# A nanobody interface on a Pseudoalteromonas glutaredoxin

An asparagine on one of the target's helices lay at the centre of the modelled site, where side chains from the nanobody's CDR1, CDR2 and framework converged. The target was a glutaredoxin family protein from an unclassified Pseudoalteromonas. No binder described here was made or assayed, and all structures and binding effects were computed.

Target sequence: MSNLESSLRVELFYKEYCPFCKMVVKYINHQELNVELRETSLVSEYNEELVKEGGKKQVPCLKIIQAGNKTKWLYESMDIITYLKKHAAKLKLVE

Starting nanobody: DVQLQASGGGSVQAGGSLRLSCVASQNLPRNTQMGWYRQVPGSQRERVALIVGLMTFYAGSVEGRFTISRDNAKNSIYLQMNNLKPEDSAVYYCRARAGRFYWGQGTQVTVSS

Computed backbone of the complex, before any changes:
């Protein structure tokens, strides 16, 4: 099913001790979503990208990479969960 | 490819304890999602516990009784199972998510009343 390989890629910028981040990671795990996890307190390059390209130091933040290399930065845990729920079919990992 | 080896299963009386181990064949990034699943014949595999870096997640039926942990130096995760119940009887599998899913061989846990 080639359409399920669409150019939608998502990366979660997060910190391990952040309760809102844990809520998003829990959702990702329960739904088996293909989301790359980027821990910002252990890898300074991830924090630098978040601030420079995303515009805020805040986590959790979802970097959304769409067709045509369009990048969107989505902050706020509830907005992130809503987005992931809406796009879950495109993001599911297959066994 | 990642190979996973699970061990530590066995038979115990209700209220007893067991500790499962799962060793990965290679180093994995510390935030690689790893976890334990269990299956009884005729049922789907169910998620028991997951670990992602320092974050841990548990099925409601085992919370407070089971503890997942990891030792990066040994490329291993563990499941400490306390206050075991007959309902916990199952084949337990470890899983790692590293671009795809990798499963270990099962280890049988049998809890008798």

Residues were numbered sequentially along each chain, without an antibody numbering scheme. Each variant was built on the best design so far, called the incumbent, and compared with it.

## CDR1 and CDR2 beside target Tyr14 and Leu37

V52G, in CDR2, was predicted to cause a large loss of binding. Binder Val52 had only grazed target Tyr14, Asn29 and Leu37, yet with glycine the complex could not be modelled reliably. Such light contacts did not explain the size of the effect. Valine may have filled space or held the loop in a shape that flexible glycine could not maintain.

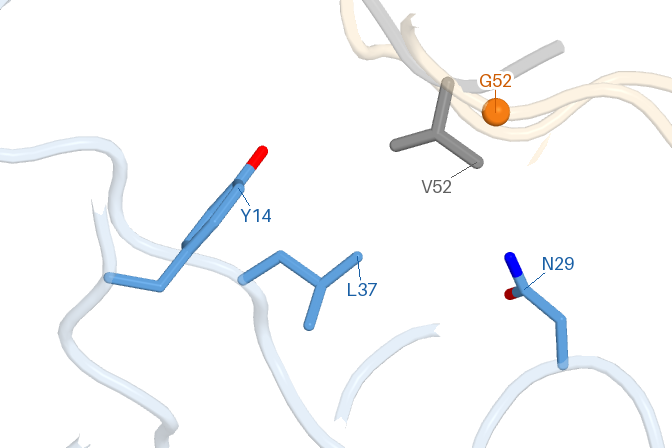
V52G beside target Tyr14, Asn29 and Leu37, with the old side chain in gray, the new one in orange and target residues in blue. Dashes in these pictures mark polar contacts in a single prediction; the text goes by what most predictions agree on, which may be fewer bonds.

For variant N31L, in CDR1, computed affinity fell far below the incumbent's. Binder Asn31 had hydrogen-bonded to target Tyr14 and the backbone of Leu37, whereas leucine found no lasting partner. The pose shifted, and binder Arg30 and Arg95 lost their salt bridges to target Glu16 and Glu32. New packing against target Val25 and Leu37 evidently did not compensate.

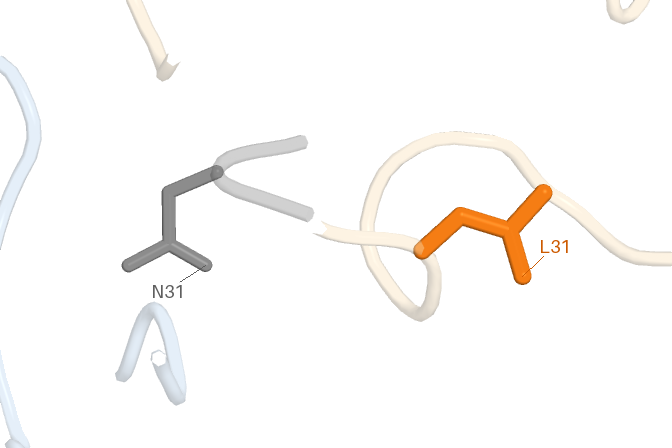
N31L, with the old binder laid onto the new pose and no target residue near enough to be drawn.

The N31K variant was predicted to bind about as well as the incumbent and was not kept. Binder Lys31 gave up the asparagine's hydrogen bonds but formed a salt bridge with target Glu36. Together with the leucine result, this suggested that the position needed a polar contact, although the partner could vary.

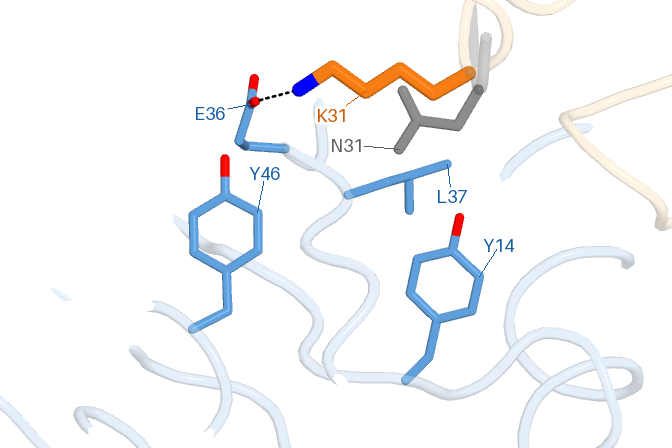
N31K with target Tyr14, Glu36, Leu37 and Tyr46.

## The acidic loops and the helix face

With L54S/F101L made, the binder was expected to grip the target more tightly, and this variant became the incumbent. In CDR2, Leu54 had rested against target Glu16 and Tyr17. Serine kept the backbone hydrogen bond to Glu16 and added another through its hydroxyl, a natural partner for a carboxylate. In CDR3, Leu101 retained the phenylalanine's contacts with target Leu93 and Glu95 but no longer reached Glu32. Both replacements withdrew nonpolar bulk from a glutamate, which may have helped, but neither was tried alone.

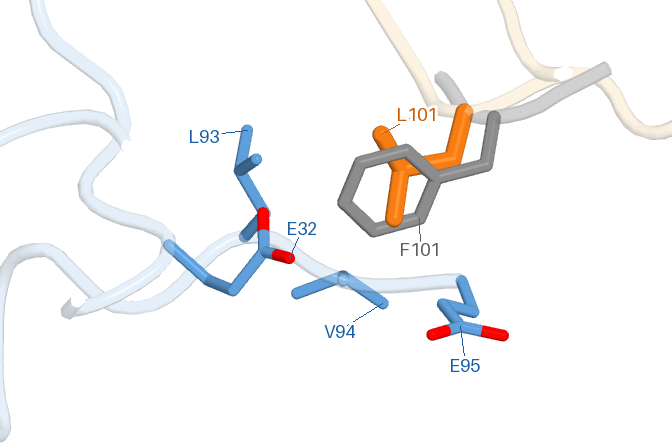
F101L with target Glu32, Leu93, Val94 and Glu95.

V52N was a predicted loss for binding. In place of valine's glancing contacts, binder Asn52 hydrogen-bonded to target Asn29 and lay against Leu37, while binder Arg47 lost its packing with target His30. The new bond may not have repaid the cost of removing water from an amide near target Val25 and Leu37.

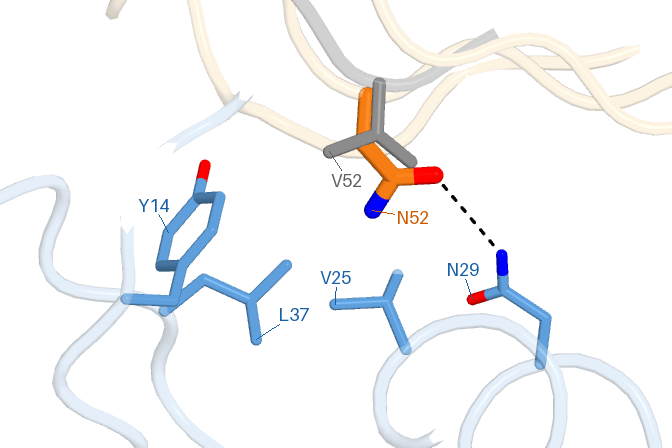
V52N with target Tyr14, Val25, Asn29 and Leu37.

Were the binder to take on V52D, the predicted result would be much weaker binding. No dependable pose emerged. Aspartate would have brought a negative charge to a partly nonpolar patch near target Glu16. Since glycine, asparagine and aspartate all fared worse than valine, binder position 52 appeared to prefer a compact hydrophobic side chain.

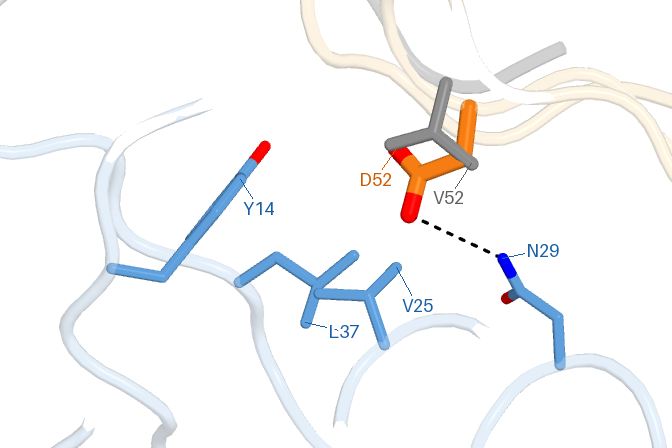
V52D with target Tyr14, Val25, Asn29 and Leu37.

Variant M55R/F57E had far lower predicted affinity than the incumbent, and its placement on the target was uncertain. In CDR2, Met55 had lain against target Tyr14, Glu16, Lys22 and Val25, and Phe57 had covered Lys22, Val25 and Lys26. The nearby charges might seem to invite salt bridges, but lysine also offers a long hydrocarbon stem, and this helix face probably favored nonpolar cover. The loss could not be assigned to either replacement alone.

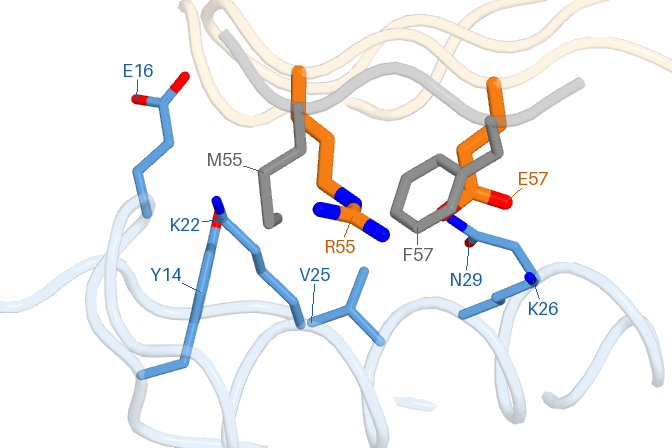
M55R/F57E with target Tyr14, Glu16, Lys22, Val25, Lys26 and Asn29.

## CDR2 from target His30 to Glu16

The L50Y variant was predicted to bind better and became the incumbent. Binder Leu50 had contacted only target Asn29. The longer tyrosine kept that contact and reached His30, both leaning on it and hydrogen-bonding to it. Binder Gln33 also gained packing with target Leu37, and binder Arg47 a hydrogen bond to target Asn29. A ring with a polar tip plausibly suited these polar helix residues in this background.

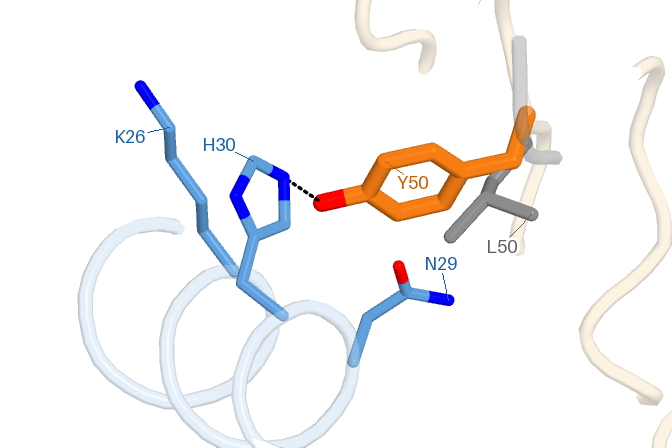
L50Y with target Lys26, Asn29 and His30.

Once G53V was introduced, the modelled grip on the target became much looser. Binder Gly53 had sat just within reach of target Glu16, and valine added only faint contact with Tyr14 and Leu42. In CDR1, Arg30 lost its salt bridge to target Glu16 and Asn31 its hydrogen bond to target Tyr14. The added side chain apparently disturbed the neighbouring loop.

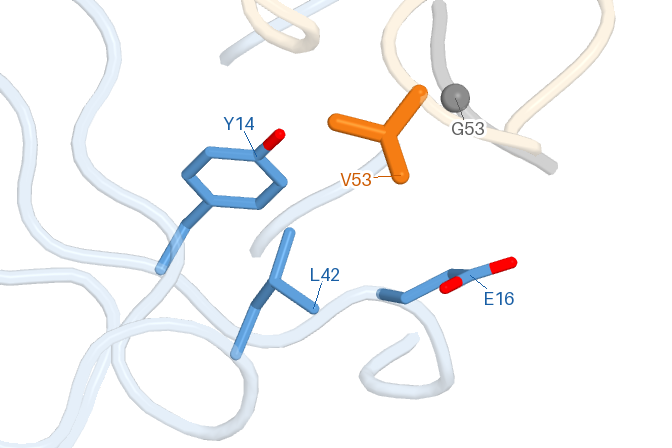
G53V with target Tyr14, Glu16 and Leu42.

M55V was a large computed loss for binding. Methionine had stretched from target Lys22 and Val25 across to Tyr14 and Glu16, whereas the shorter, branched valine touched only the helix, at Lys22, Val25 and Lys26. Binder Asn31 lost its bond to target Tyr14, and contacts around target Asn29 rearranged. Hydrophobicity alone seemed insufficient here without methionine's reach.

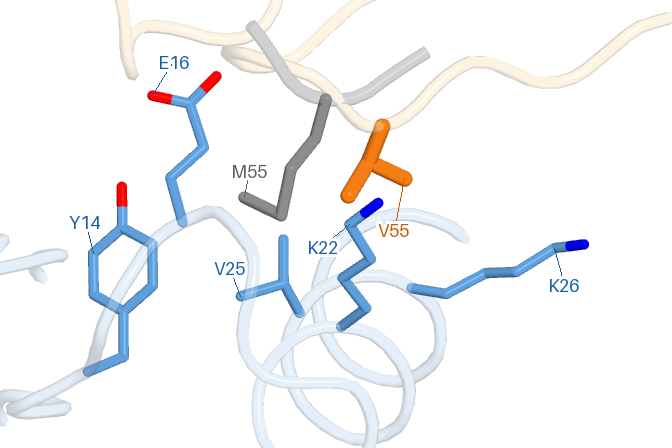
M55V with target Tyr14, Glu16, Lys22, Val25 and Lys26.

## Around target Glu16, Glu32 and Leu93

Giving the binder S54Y/R95T was predicted to weaken binding greatly. Binder Tyr54 kept the backbone hydrogen bond to target Glu16 but lacked serine's side-chain bond. In CDR3, Thr95 made no steady contact where arginine had formed a salt bridge with target Glu32. Binder Leu101 also came away from target Leu93. Either replacement, or their combination, could have been responsible.

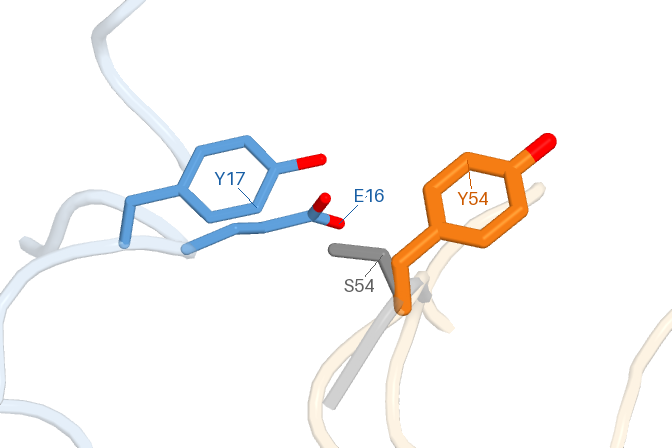
S54Y with target Glu16 and Tyr17.

For variant R95G, predicted affinity roughly matched the incumbent's, and Arg95 was retained. Binder positions 95 and 47 both lost their salt bridges to target Glu32, while binder Arg97 moved from the backbone of target Leu33 to Asn29. The Arg95 bridge thus appeared dispensable. That pointed toward Tyr54 as the difficulty in the preceding variant, although threonine need not behave like glycine.

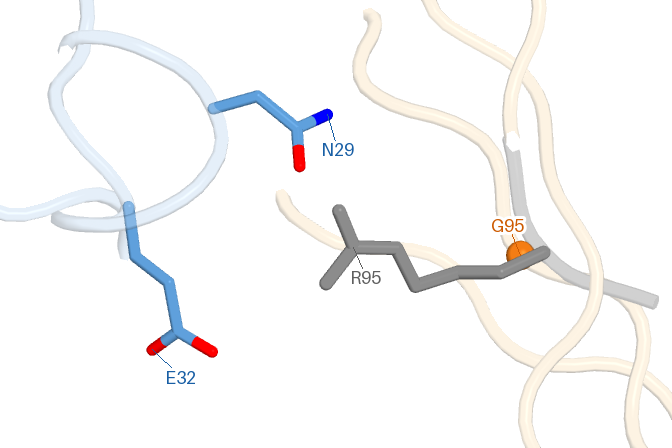
R95G with target Asn29 and Glu32.

The R97I variant, in CDR3, probably bound better, according to the prediction, and became the incumbent. Isoleucine gave up arginine's hydrogen bond to the backbone of target Leu33 but stayed against Leu93, where a nonpolar side chain was a plausible fit. Binder Arg30 gained contact with target Leu42, and binder Met55 with target Cys21. Binder Arg47 lost its bonds to target Glu32 and the Asn29 backbone and gained one to His30. The benefit may therefore have been spread across the interface.

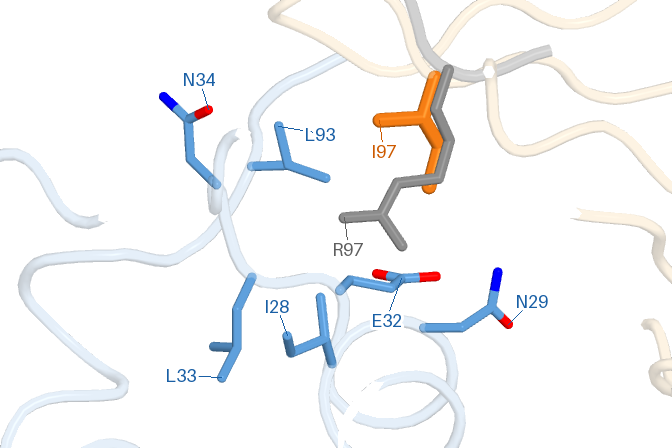
R97I with target Ile28, Asn29, Glu32, Leu33, Asn34 and Leu93.

## Binder positions 50 and 53

With Y50I made, the binder was expected to hold the target about as tightly as the incumbent, which stayed in place. Isoleucine still touched target Asn29 but lost tyrosine's packing and hydrogen bond with His30, and binder Arg47 lost its bond to target Asn29. Those contacts apparently mattered little in this background.

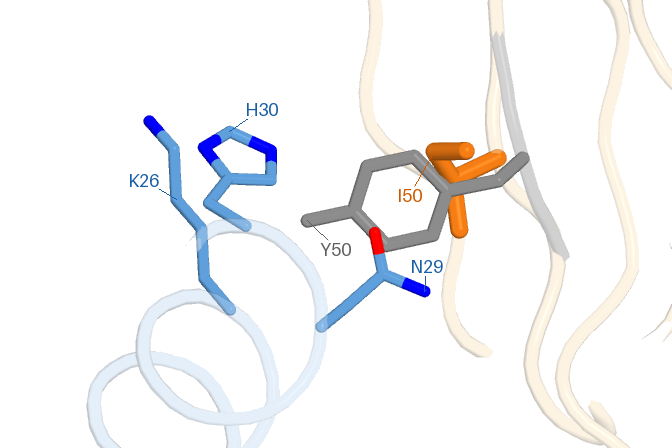
Y50I with target Lys26, Asn29 and His30.

G53N was a loss for predicted binding. Unlike glycine, binder Asn53 pressed against target Glu16 and hydrogen-bonded to it. However, binder Arg30 lost both its salt bridge to that glutamate and its contact with target Leu42, and binder Asn31 lost its bond to target Tyr14. Valine had broken the same polar links, suggesting that a side chain here interfered with CDR1 whatever its polarity.

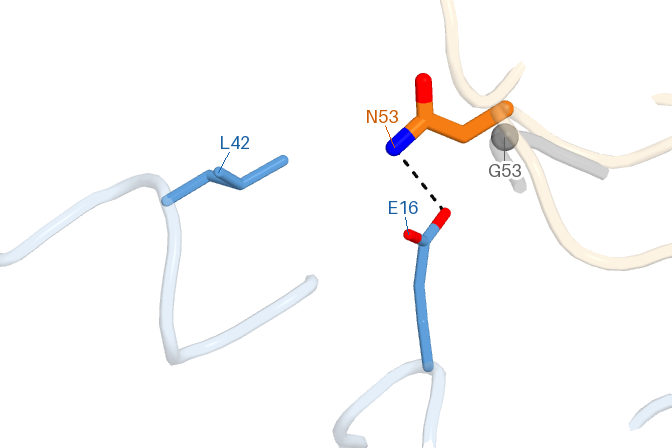
G53N with target Glu16 and Leu42.

Were the binder to take on Y50L, the predicted result would be essentially no change, so tyrosine was retained. Leucine touched only target Asn29, while binder Arg47 traded a bond to that residue for one to the backbone of target His30. This reversal did not undo the earlier gain from L50Y. Tyrosine's advantage may have depended on context, since R97I had meanwhile given Arg47 its own bond to His30.

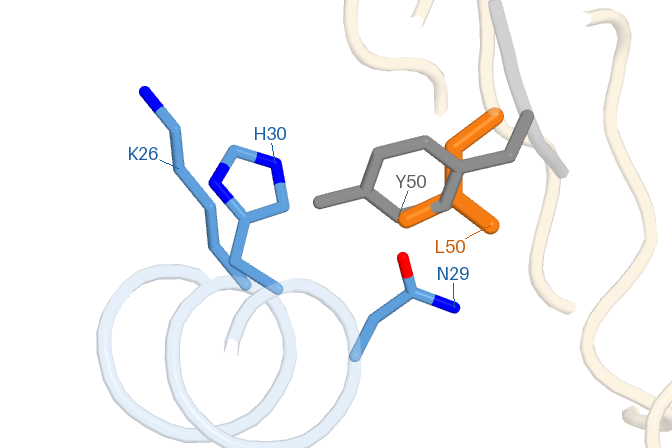
Y50L with target Lys26, Asn29 and His30.

## The whole interface

The best design carried L50Y/L54S/R97I/F101L. It was predicted to bind far better than the starting nanobody, and its interface was modelled with confidence.

Final nanobody: DVQLQASGGGSVQAGGSLRLSCVASQNLPRNTQMGWYRQVPGSQRERVAYIVGSMTFYAGSVEGRFTISRDNAKNSIYLQMNNLKPEDSAVYYCRAIAGRLYWGQGTQVTVSS

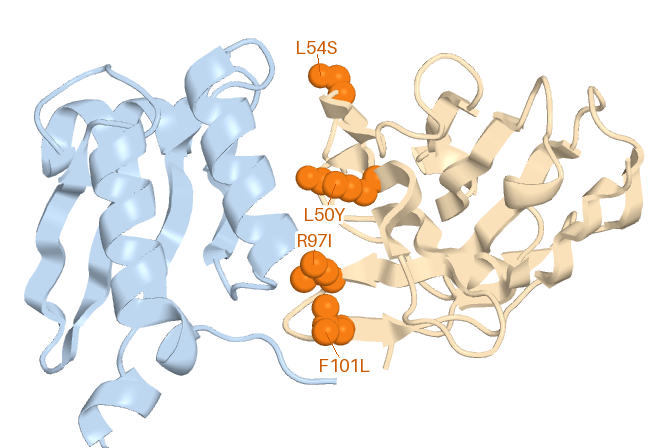
The final complex, with the target in pale blue, the binder in pale orange and side chains that differ from the start as orange spheres.

The predictions favored a nonpolar CDR2 core against target Tyr14, Lys22, Val25 and Lys26: compact Val52, long and flexible Met55, and aromatic Phe57, the last varied only together with Met55. Around target Glu16 and Tyr14, they favored binder Arg30, a polar partner at position 31 and glycine at 53. Ser54 also suited Glu16, though its benefit was never separated from that of Leu101.

Target Asn29 and His30 were held by binder Gln33, Arg47 and position 50, where tyrosine, leucine and isoleucine ultimately served about equally. Target Leu93 was best met by aliphatic Ile97 and Leu101, while the salt bridge from binder Arg95 to target Glu32 appeared optional.

The predictions argued against glycine or polar residues at binder position 52, added bulk at 53, a short side chain at 55, charges at both 55 and 57, leucine at 31, and Tyr54 combined with Thr95. A new hydrogen bond was not enough to improve modelled binding when it came at the expense of nonpolar fit or neighbouring contacts.